Side-chain substitutions in a minibinder for a Desulfosarcina response regulator

The target is a response regulator from Desulfosarcina, or possibly one domain of that protein. Its sequence is: MKNKVTLKGKTILAVDDEPDILESIQDVLEGCHVDTAQDYGSAMELLDAKPYDLAVLDIMGVQGYDLLKTAKAKNIRTVMLTSHALSPDNFAKSMDGGADAYLPKNKLAELNVFLEDVLNDDRQKPGVLGMWFDRVKGYYEKKFGPGWLDEYKGSWH

The site spans the target's helix from Pro88 to Asp96, the strand from Ala101 to Pro104, neighboring loops, and a helical region rich in aromatic residues near the C-terminus.

The binder is a 63-residue minibinder with two main helices. It starts as: SLSLEEQADALLANLMKMYREIRNSPDLSEEEKKEFIKPLREFSEIKINKMKRLIEEERKRKQ

The two are predicted to dock like this:
């Protein structure tokens, strides 16, 4: 049985230009050392000054994608917050930038559970990866073939 | 039994897991990771747009 990594005692950077969001993050992450910043410049000063275990970054208003780049260069696990989760562009930029998770702001009360999952994700074994590999190889040749899509529907529980 | 909003949340969670599994795979070269991420990105765009459309249509019907 593996020991689960918890949030207690973790040092977390939270960046959002809305003070109420930062206050909610601090409330949900009781037991952590949470530093807050309301803009890009303040966030960068904190990132340069000390190490963080995790970062929670708003996409809008604080240059969130630029902060993501910096956090990932420092090997900080990072969650992006968004008011518009069903934007393919926001999702793609977050994933391409290396974000570990993408959380809608209306789910902020669950942030602690989400961050714990991020901390423990390195220990997963990929059953889905084998299926994905076979399909990607088989499917450039067939371009969106039925097997590619059907198997994804079956893998989502 | 799941609302459309709950289905959207599950979709995003599953897509994120697939990205992370490919990106963090010890068995794939960096070139292979790029090749596998491209179809996943296209798939993600299609599914996210469909879910957005379904939620918008539901909202209009309730108005």
């Amino acid at each position: 049985m593996k020991n689960k990594v918890t949030l207690k005692g973790k040092t977390i950077l939270a960046v959002d230009d809305e003070p109420d969001i930062l206050e909610s993050i601090q409330d949900v992450l009781e037991g952590c050392h949470v530093d807050t910043a309301q803009d890009y410049g303040s966030a960068m000063e904190l990132l340069d000054a000390k190490p963080y275990d995790l970062a929670v970054l708003d996409i809008m208003g604080v240059q969130g994608y630029d902060l993501l780049k910096t956090a990932k260069a420092k090997n900080i696990r990072t969650v992006m917050l968004t008011s518009h989760a069903l934007s393919p562009d926001n999702f793609a930029k977050s994933m391409d930038g290396g974000a570990d998770a993408y959380l809608p702001k209306n789910k902020l009360a669950e942030l602690n559970v989400f961050l714990e999952d991020v901390l423990n994700d390195d220990r997963q074994k990929p059953g889905v990866l084998g299926m994905w590999f076979d399909r990607v190889k088989g499917y450039y040749e067939k371009k969106f073939g039925p097997g590619w899509l059907d198997e994804y529907k079956g893998s989502w529980h | 039994s799941l609302s459309l909003e709950e289905q959207a949340d599950a979709l995003l969670a599953n897509l994120m897991k697939m990205y992370r599994e490919i990106r963090n795979s010890p068995d794939l070269s960096e070139e292979e990771k790029k090749e596998f991420i491209k179809p996943l990105r296209e798939f993600s765009e299609i599914k996210i747009n469909k879910m957005k459309r379904l939620i918008e249509e539901e909202r209009k019907r309730k108005q």

Target and binder are modeled together by computer, so every structure and binding outcome here is a prediction and not a measurement. Each design is made from, and compared with, the best so far, called the working design. Substitutions are always in the binder.

1. With Arg20Gln in the first helix and Phe36Met in the second, computed binding goes down. The pair removes a positive charge and an aromatic ring, but neither the starting binder nor this variant settles reliably on the target, so no contact can explain the loss. The starting sequence remains the working design.

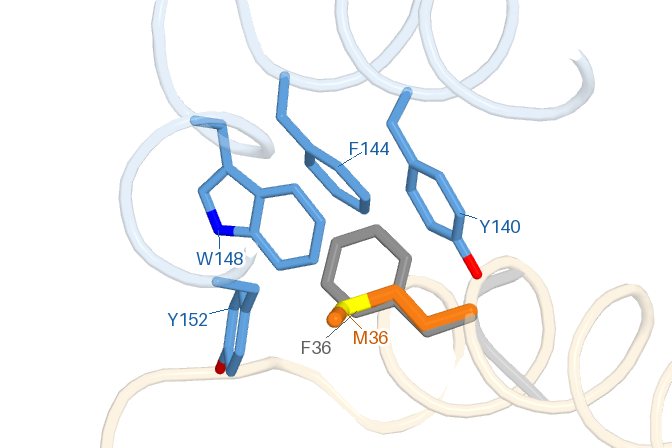
Phe36Met near target Tyr140, Phe144, Trp148 and Tyr152, with the old binder laid onto the new pose; in all close-ups the old side chain is gray, the new one orange and the target's residues blue. Dashes in these pictures mark polar contacts in a single prediction; only those that persist from model to model count as bonds in the text.

2. Leu12Ala and Glu45Asp together are predicted to be harmful. Each shortens a side chain, one on each helix. The binder's placement is still uncertain, and the two effects cannot be separated. Neither is kept.

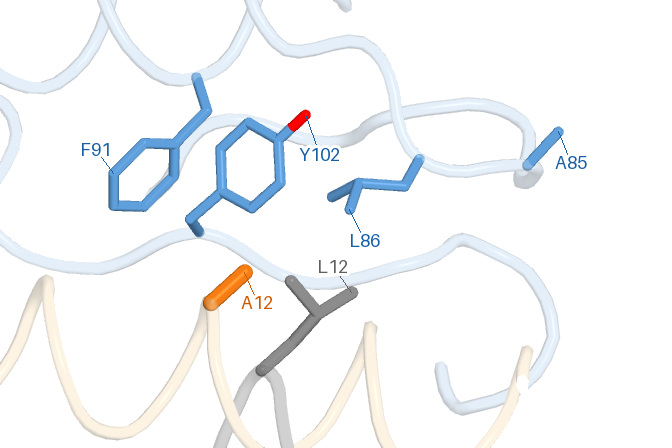
Leu12Ala with target Ala85, Leu86, Phe91 and Tyr102.

3. Arg20Asn alone sends computed binding down and is discarded. Again there is no dependable complex to inspect. Both designs that give position 20 a neutral amide fare worse, which suggests, without proving, that arginine's charge or reach is useful.

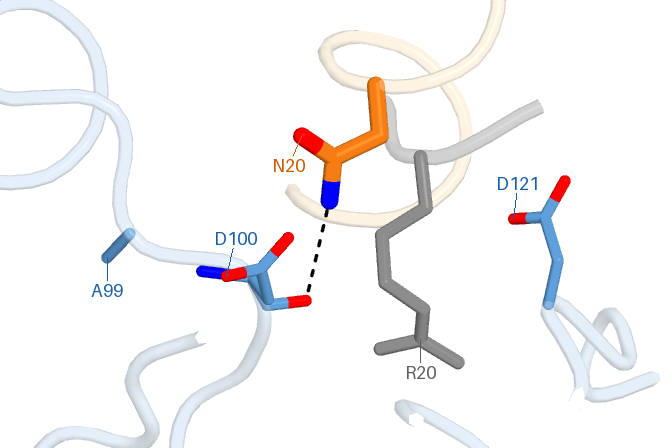
Arg20Asn with target Ala99, Asp100 and Asp121.

4. When Ile37Arg and Pro39Tyr enter the second helix, computed binding goes up, and the binder takes a defined position. Tyr39 lies against the target's Val136 and Tyr140, while Arg37 has no lasting partner. Replacing proline may steady the helix as well as supply a ring for this hydrophobic patch, although either substitution could be responsible. This becomes the working design.

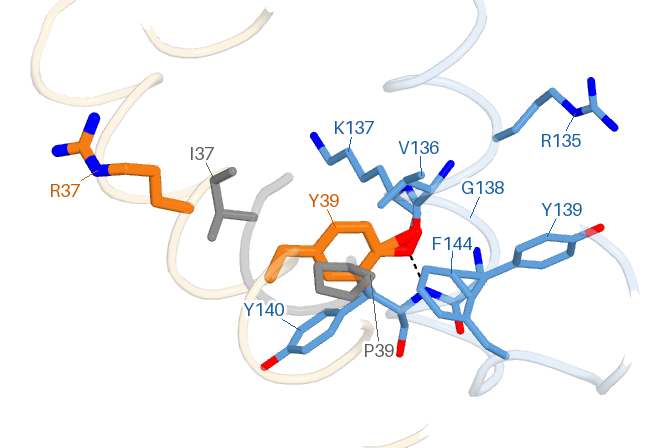
Pro39Tyr and Ile37Arg with target residues Arg135 through Tyr140 and Phe144.

5. Ile48Val is predicted to be very harmful. Ile48, on the second helix, rests against the target's Leu86, Pro88 and Phe91; with valine, the complex is no longer well defined. Valine is only one carbon smaller, so this nonpolar patch appears to need a side chain that reaches far enough to fill it. Isoleucine stays.

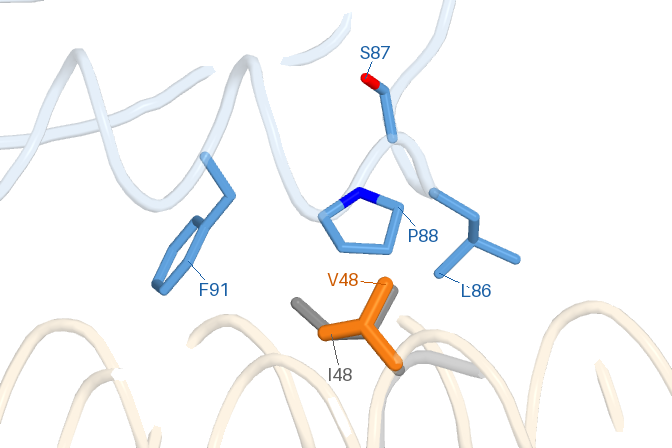
Ile48Val with target Leu86, Ser87, Pro88 and Phe91.

6. Arg23Ala, in the first helix, leaves computed binding about level. Arg23 hydrogen-bonds to the target backbone at Gly98 and Ala99, lies against Gly98 and forms a salt bridge with Asp100, whereas alanine makes no persistent contact. Polar interactions may do little more than repay the cost of displacing water, which could explain why these are dispensable. The working design keeps arginine.

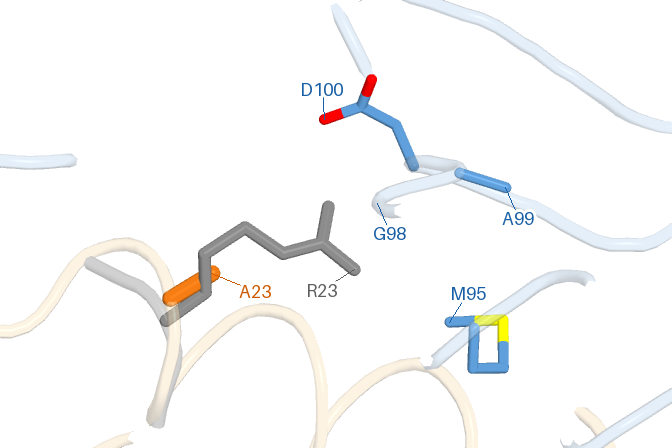
Arg23Ala with target Met95, Gly98, Ala99 and Asp100.

7. Computed binding goes down with Leu15Tyr and Asn24Gln, both in the first helix. Tyr15 meets the target's Phe91 as leucine does, and Gln24 preserves asparagine's hydrogen bond to target Asp121 and its contact with Arg123. The binder moves, however, and its Ser44 loses touch with Phe91. The bulkier tyrosine may crowd that ring, but its effect is not isolated. Both are dropped.

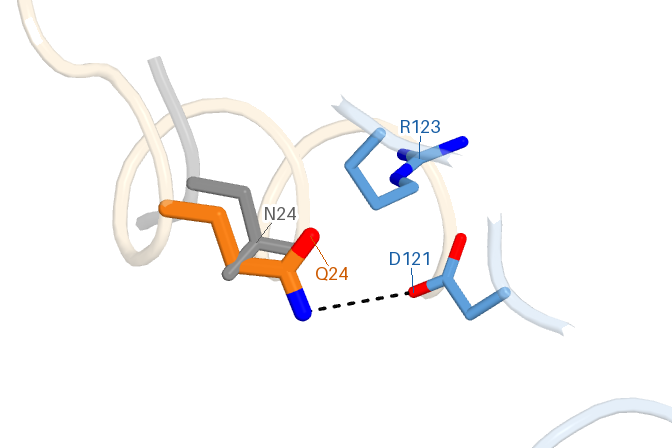
Asn24Gln with target Asp121 and Arg123.

8. Combining Arg23Lys with Ile55Leu brings a steep fall in computed binding, and the pair is rejected. Beforehand, Arg23 holds the target's Gly98 to Asp100 loop and Ile55, late in the second helix, only grazes target Leu86; afterward the binder has no reliable placement. The tolerance of alanine at position 23 casts suspicion on Leu55, but lysine may bring problems of its own. The contacts do not settle the matter.

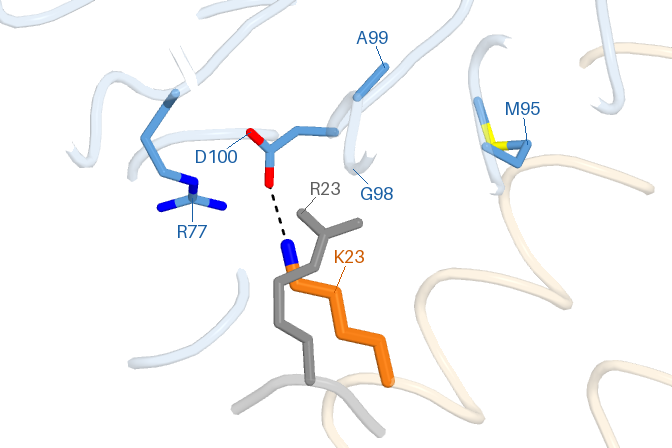
Arg23Lys with target Arg77, Met95, Gly98, Ala99 and Asp100.

9. Asn24Phe is predicted to be helpful and enters the working design. The hydrogen bond to the target's Asp121 disappears, the contact with its Arg123 remains, and the binder shifts. An aromatic face is a good partner for arginine's flat, charged end and its carbon chain, and here it seems worth more than the amide's hydrogen bond.

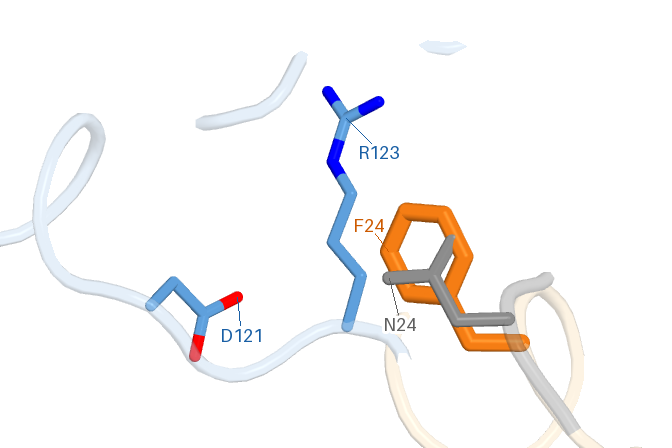
Asn24Phe with target Asp121 and Arg123.

10. With Ile48Leu, computed binding goes up. Leucine meets the same target residues as isoleucine, Leu86, Pro88 and Phe91, but the binder adjusts so that its Leu12 also reaches Leu86. Leucine branches farther from the backbone than isoleucine or valine and favors helices more, so all three results point to reach and shape as the likely requirements. Leu48 is carried forward.

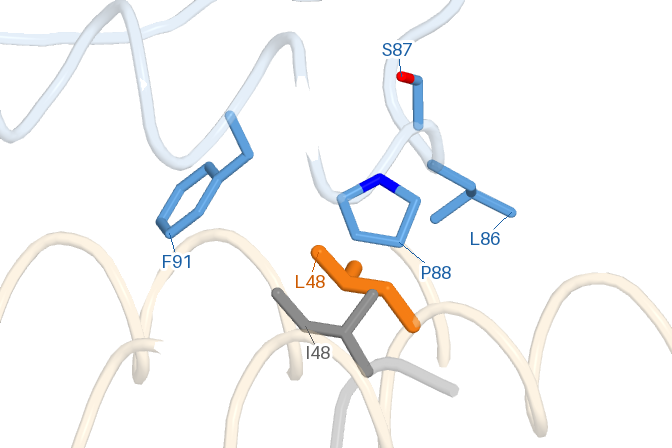
Ile48Leu with target Leu86, Ser87, Pro88 and Phe91.

11. Phe24Asn with Tyr39Glu is predicted to be severely harmful. Asn24 still touches the target's Arg123. Tyr39, which by now lies against target Leu149 and Trp156, gives way to a glutamate that merely brushes Tyr140 and Lys153. A new hydrogen bond from binder Arg20 to the backbone of target Asp100 does not compensate. Design 9 suggests that losing Phe24 costs something, and replacing a ring with a charge beside nonpolar residues may add to it. Both rings are retained.

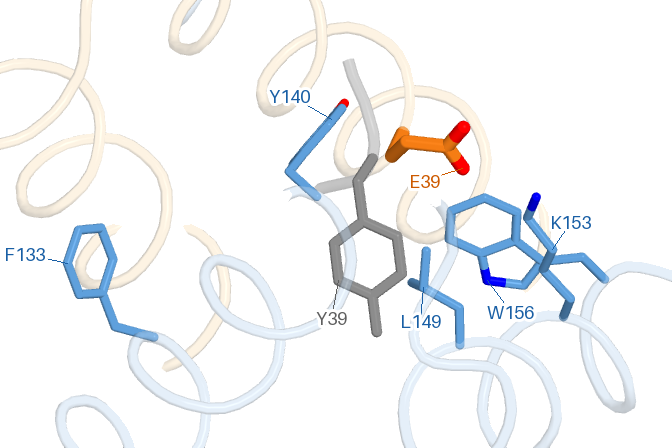
Tyr39Glu with target Phe133, Tyr140, Leu149, Lys153 and Trp156.

12. Arg41Glu drives computed binding sharply down. From the second helix, Arg41 lies over the target's Ala92 and forms a salt bridge with its Asp96. Glutamate would set one negative charge against another, a likely reason that the variant finds no settled position. Arginine stays.

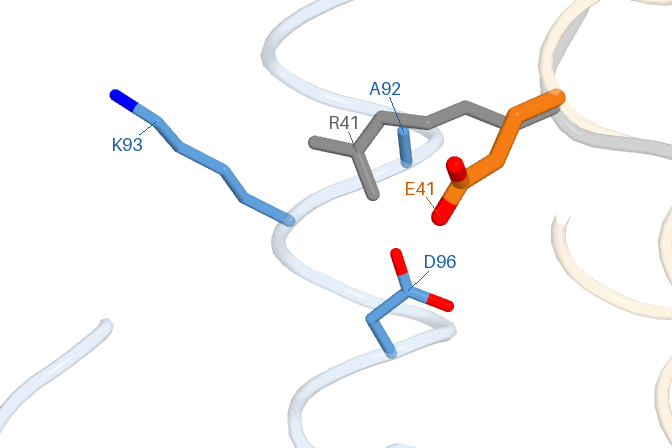
Arg41Glu with target Ala92, Lys93 and Asp96, the variant laid onto the earlier design's pose.

13. Asn14Lys and Lys17Met, on the first helix, are together predicted to be helpful. Neither original residue has a steady partner, whereas Lys14 reaches the target's Tyr152 and Met17 its Trp156. Long, flexible side chains can lie well along aromatic rings. The binder also shifts: its Arg20 gains a hydrogen bond to the backbone of target Asp122, while its Arg23 comes near the like-charged target Arg123. The gain belongs to the pair, and both are kept.

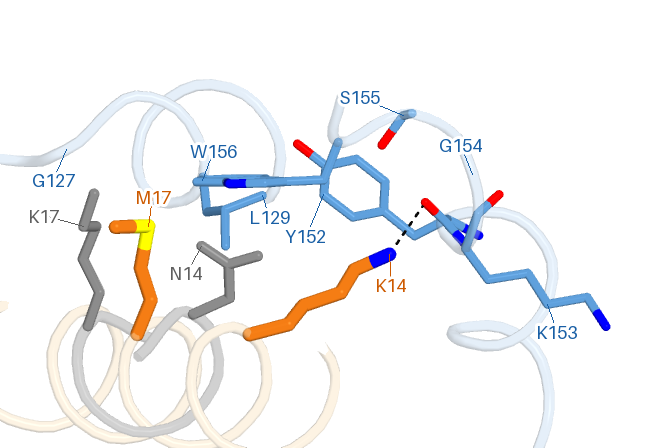
Asn14Lys and Lys17Met with target Gly127, Leu129 and Tyr152 through Trp156.

14. Computed binding goes far down with Arg37Ala, so arginine is retained. Arg37 only skims the target's Asp96, and alanine has no steady contact. The binder moves, and its Arg20 trades a backbone hydrogen bond at target Asp122 for one at Asp100. These small differences hardly explain so large a loss, though longer-range attraction to Asp96 may help position the second helix.

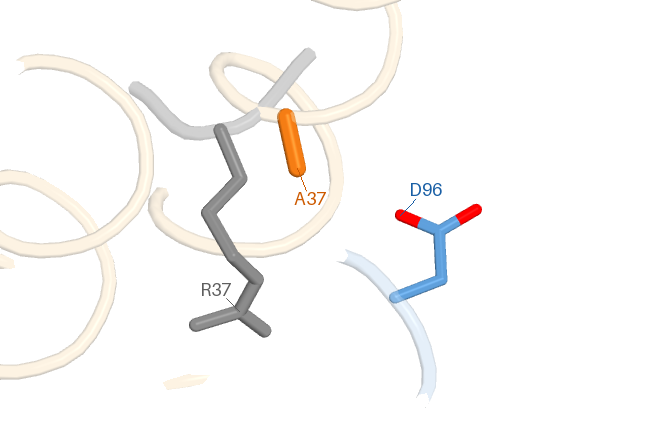
Arg37Ala with target Asp96.

15. Met16Gln and Phe36Asp make computed binding go up. Gln16, on the first helix, keeps methionine's contacts with the target's Phe91, Met95 and Tyr102, gives up Ala101, and adds a hydrogen bond to the Tyr102 backbone. Glutamine has a similar length, and its amide can pair with an exposed strand edge. On the second helix, Phe36 lies against target Phe133, Lys137 and Trp148, while Asp36 has no steady partner.

The binder shifts as well. Its Arg23 exchanges a backbone hydrogen bond at target Gly98 for one at Met95 and moves clear of target Arg123, and its Arg20 loses the bond to target Asp122. Gln16 offers an appealing explanation, but neither substitution is tested alone. Both join the working design.

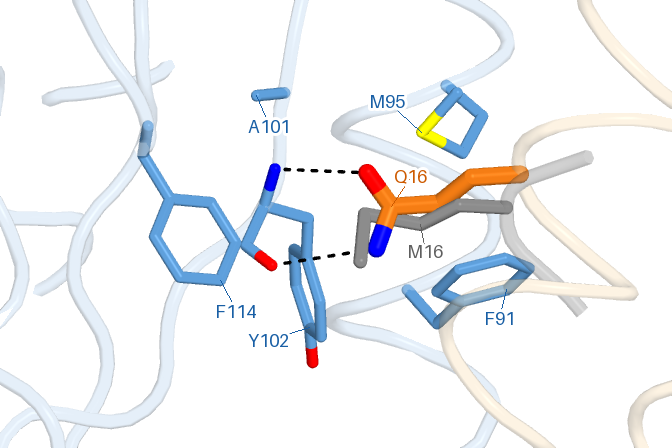
Met16Gln with target Phe91, Met95, Ala101, Tyr102 and Phe114.

16. Leu12Glu is predicted to do great harm and is rejected. Leu12 sits among the target's Leu86, Phe91 and Tyr102, and with glutamate the complex loses its defined arrangement. Burying a carboxylate among these largely nonpolar side chains is probably costly. A need for hydrophobic bulk would also fit design 2, where alanine at this position is one of two substitutions.

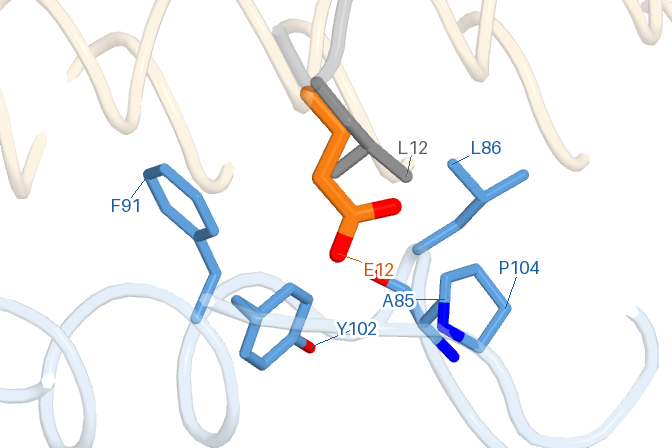
Leu12Glu with target Ala85, Leu86, Phe91, Tyr102 and Pro104, the variant laid onto the earlier design's pose.

17. Glu45Gln is predicted to be harmless, though it brings no gain. Both side chains lie against the target's Pro88, suggesting that this contact depends on their shared carbon chain more than on charge. The working design keeps glutamate.

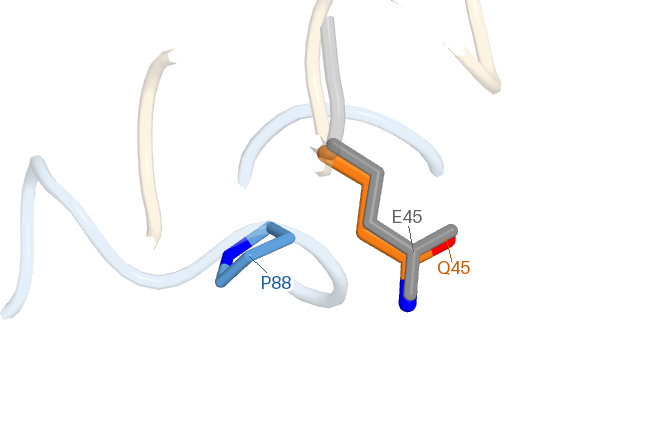
Glu45Gln with target Pro88.

The best design overall is design 15, which carries Asn14Lys, Met16Gln, Lys17Met, Asn24Phe, Phe36Asp, Ile37Arg, Pro39Tyr and Ile48Leu. Its computed binding is far above that of the start, and its modeled interface is well defined. Its sequence is: SLSLEEQADALLAKLQMMYREIRFSPDLSEEEKKEDRKYLREFSEIKLNKMKRLIEEERKRKQ

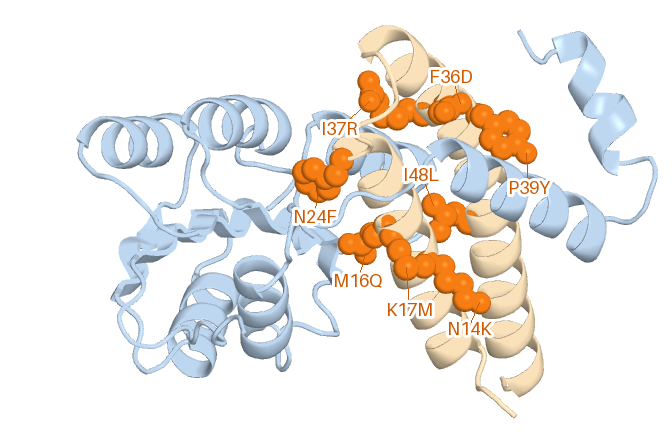
The whole final complex, with the target pale blue, the binder pale orange and the side chains that differ from the start as orange spheres.

The predictions favor, above all, close nonpolar cover of the target's Leu86, Pro88, Phe91 and Tyr102. Leucines at binder positions 12 and 48 provide it, flanked by Ala8, Leu15, Tyr19, Ser44, Met51 and Lys52. A second hydrophobic surface puts binder Met18 and Leu40 against target Trp132, Tyr39 against Val136, Phe43 against Tyr139 and Tyr140, and Ile46 against Trp148. Of these, only position 39 is varied, and tyrosine is favored there, always in paired substitutions. Phenylalanine is preferred at binder position 24, beside target Arg123.

Around these patches, the models favor arginine at binder positions 41 and 37, near target Asp96. Binder Arg20 and Asp9 form salt bridges with target Asp121 and Lys107, and binder Gln16 meets the backbone of target Tyr102. Binder Lys14 and Met17 are favored as a pair, although their contacts do not persist in the final complex. Position 23 tolerates alanine in an earlier design, and position 45 tolerates glutamine. The clearest things to avoid, by these predictions, are a negative charge at binder position 12 or 41, shortening 48 to valine, and trimming 37 to alanine.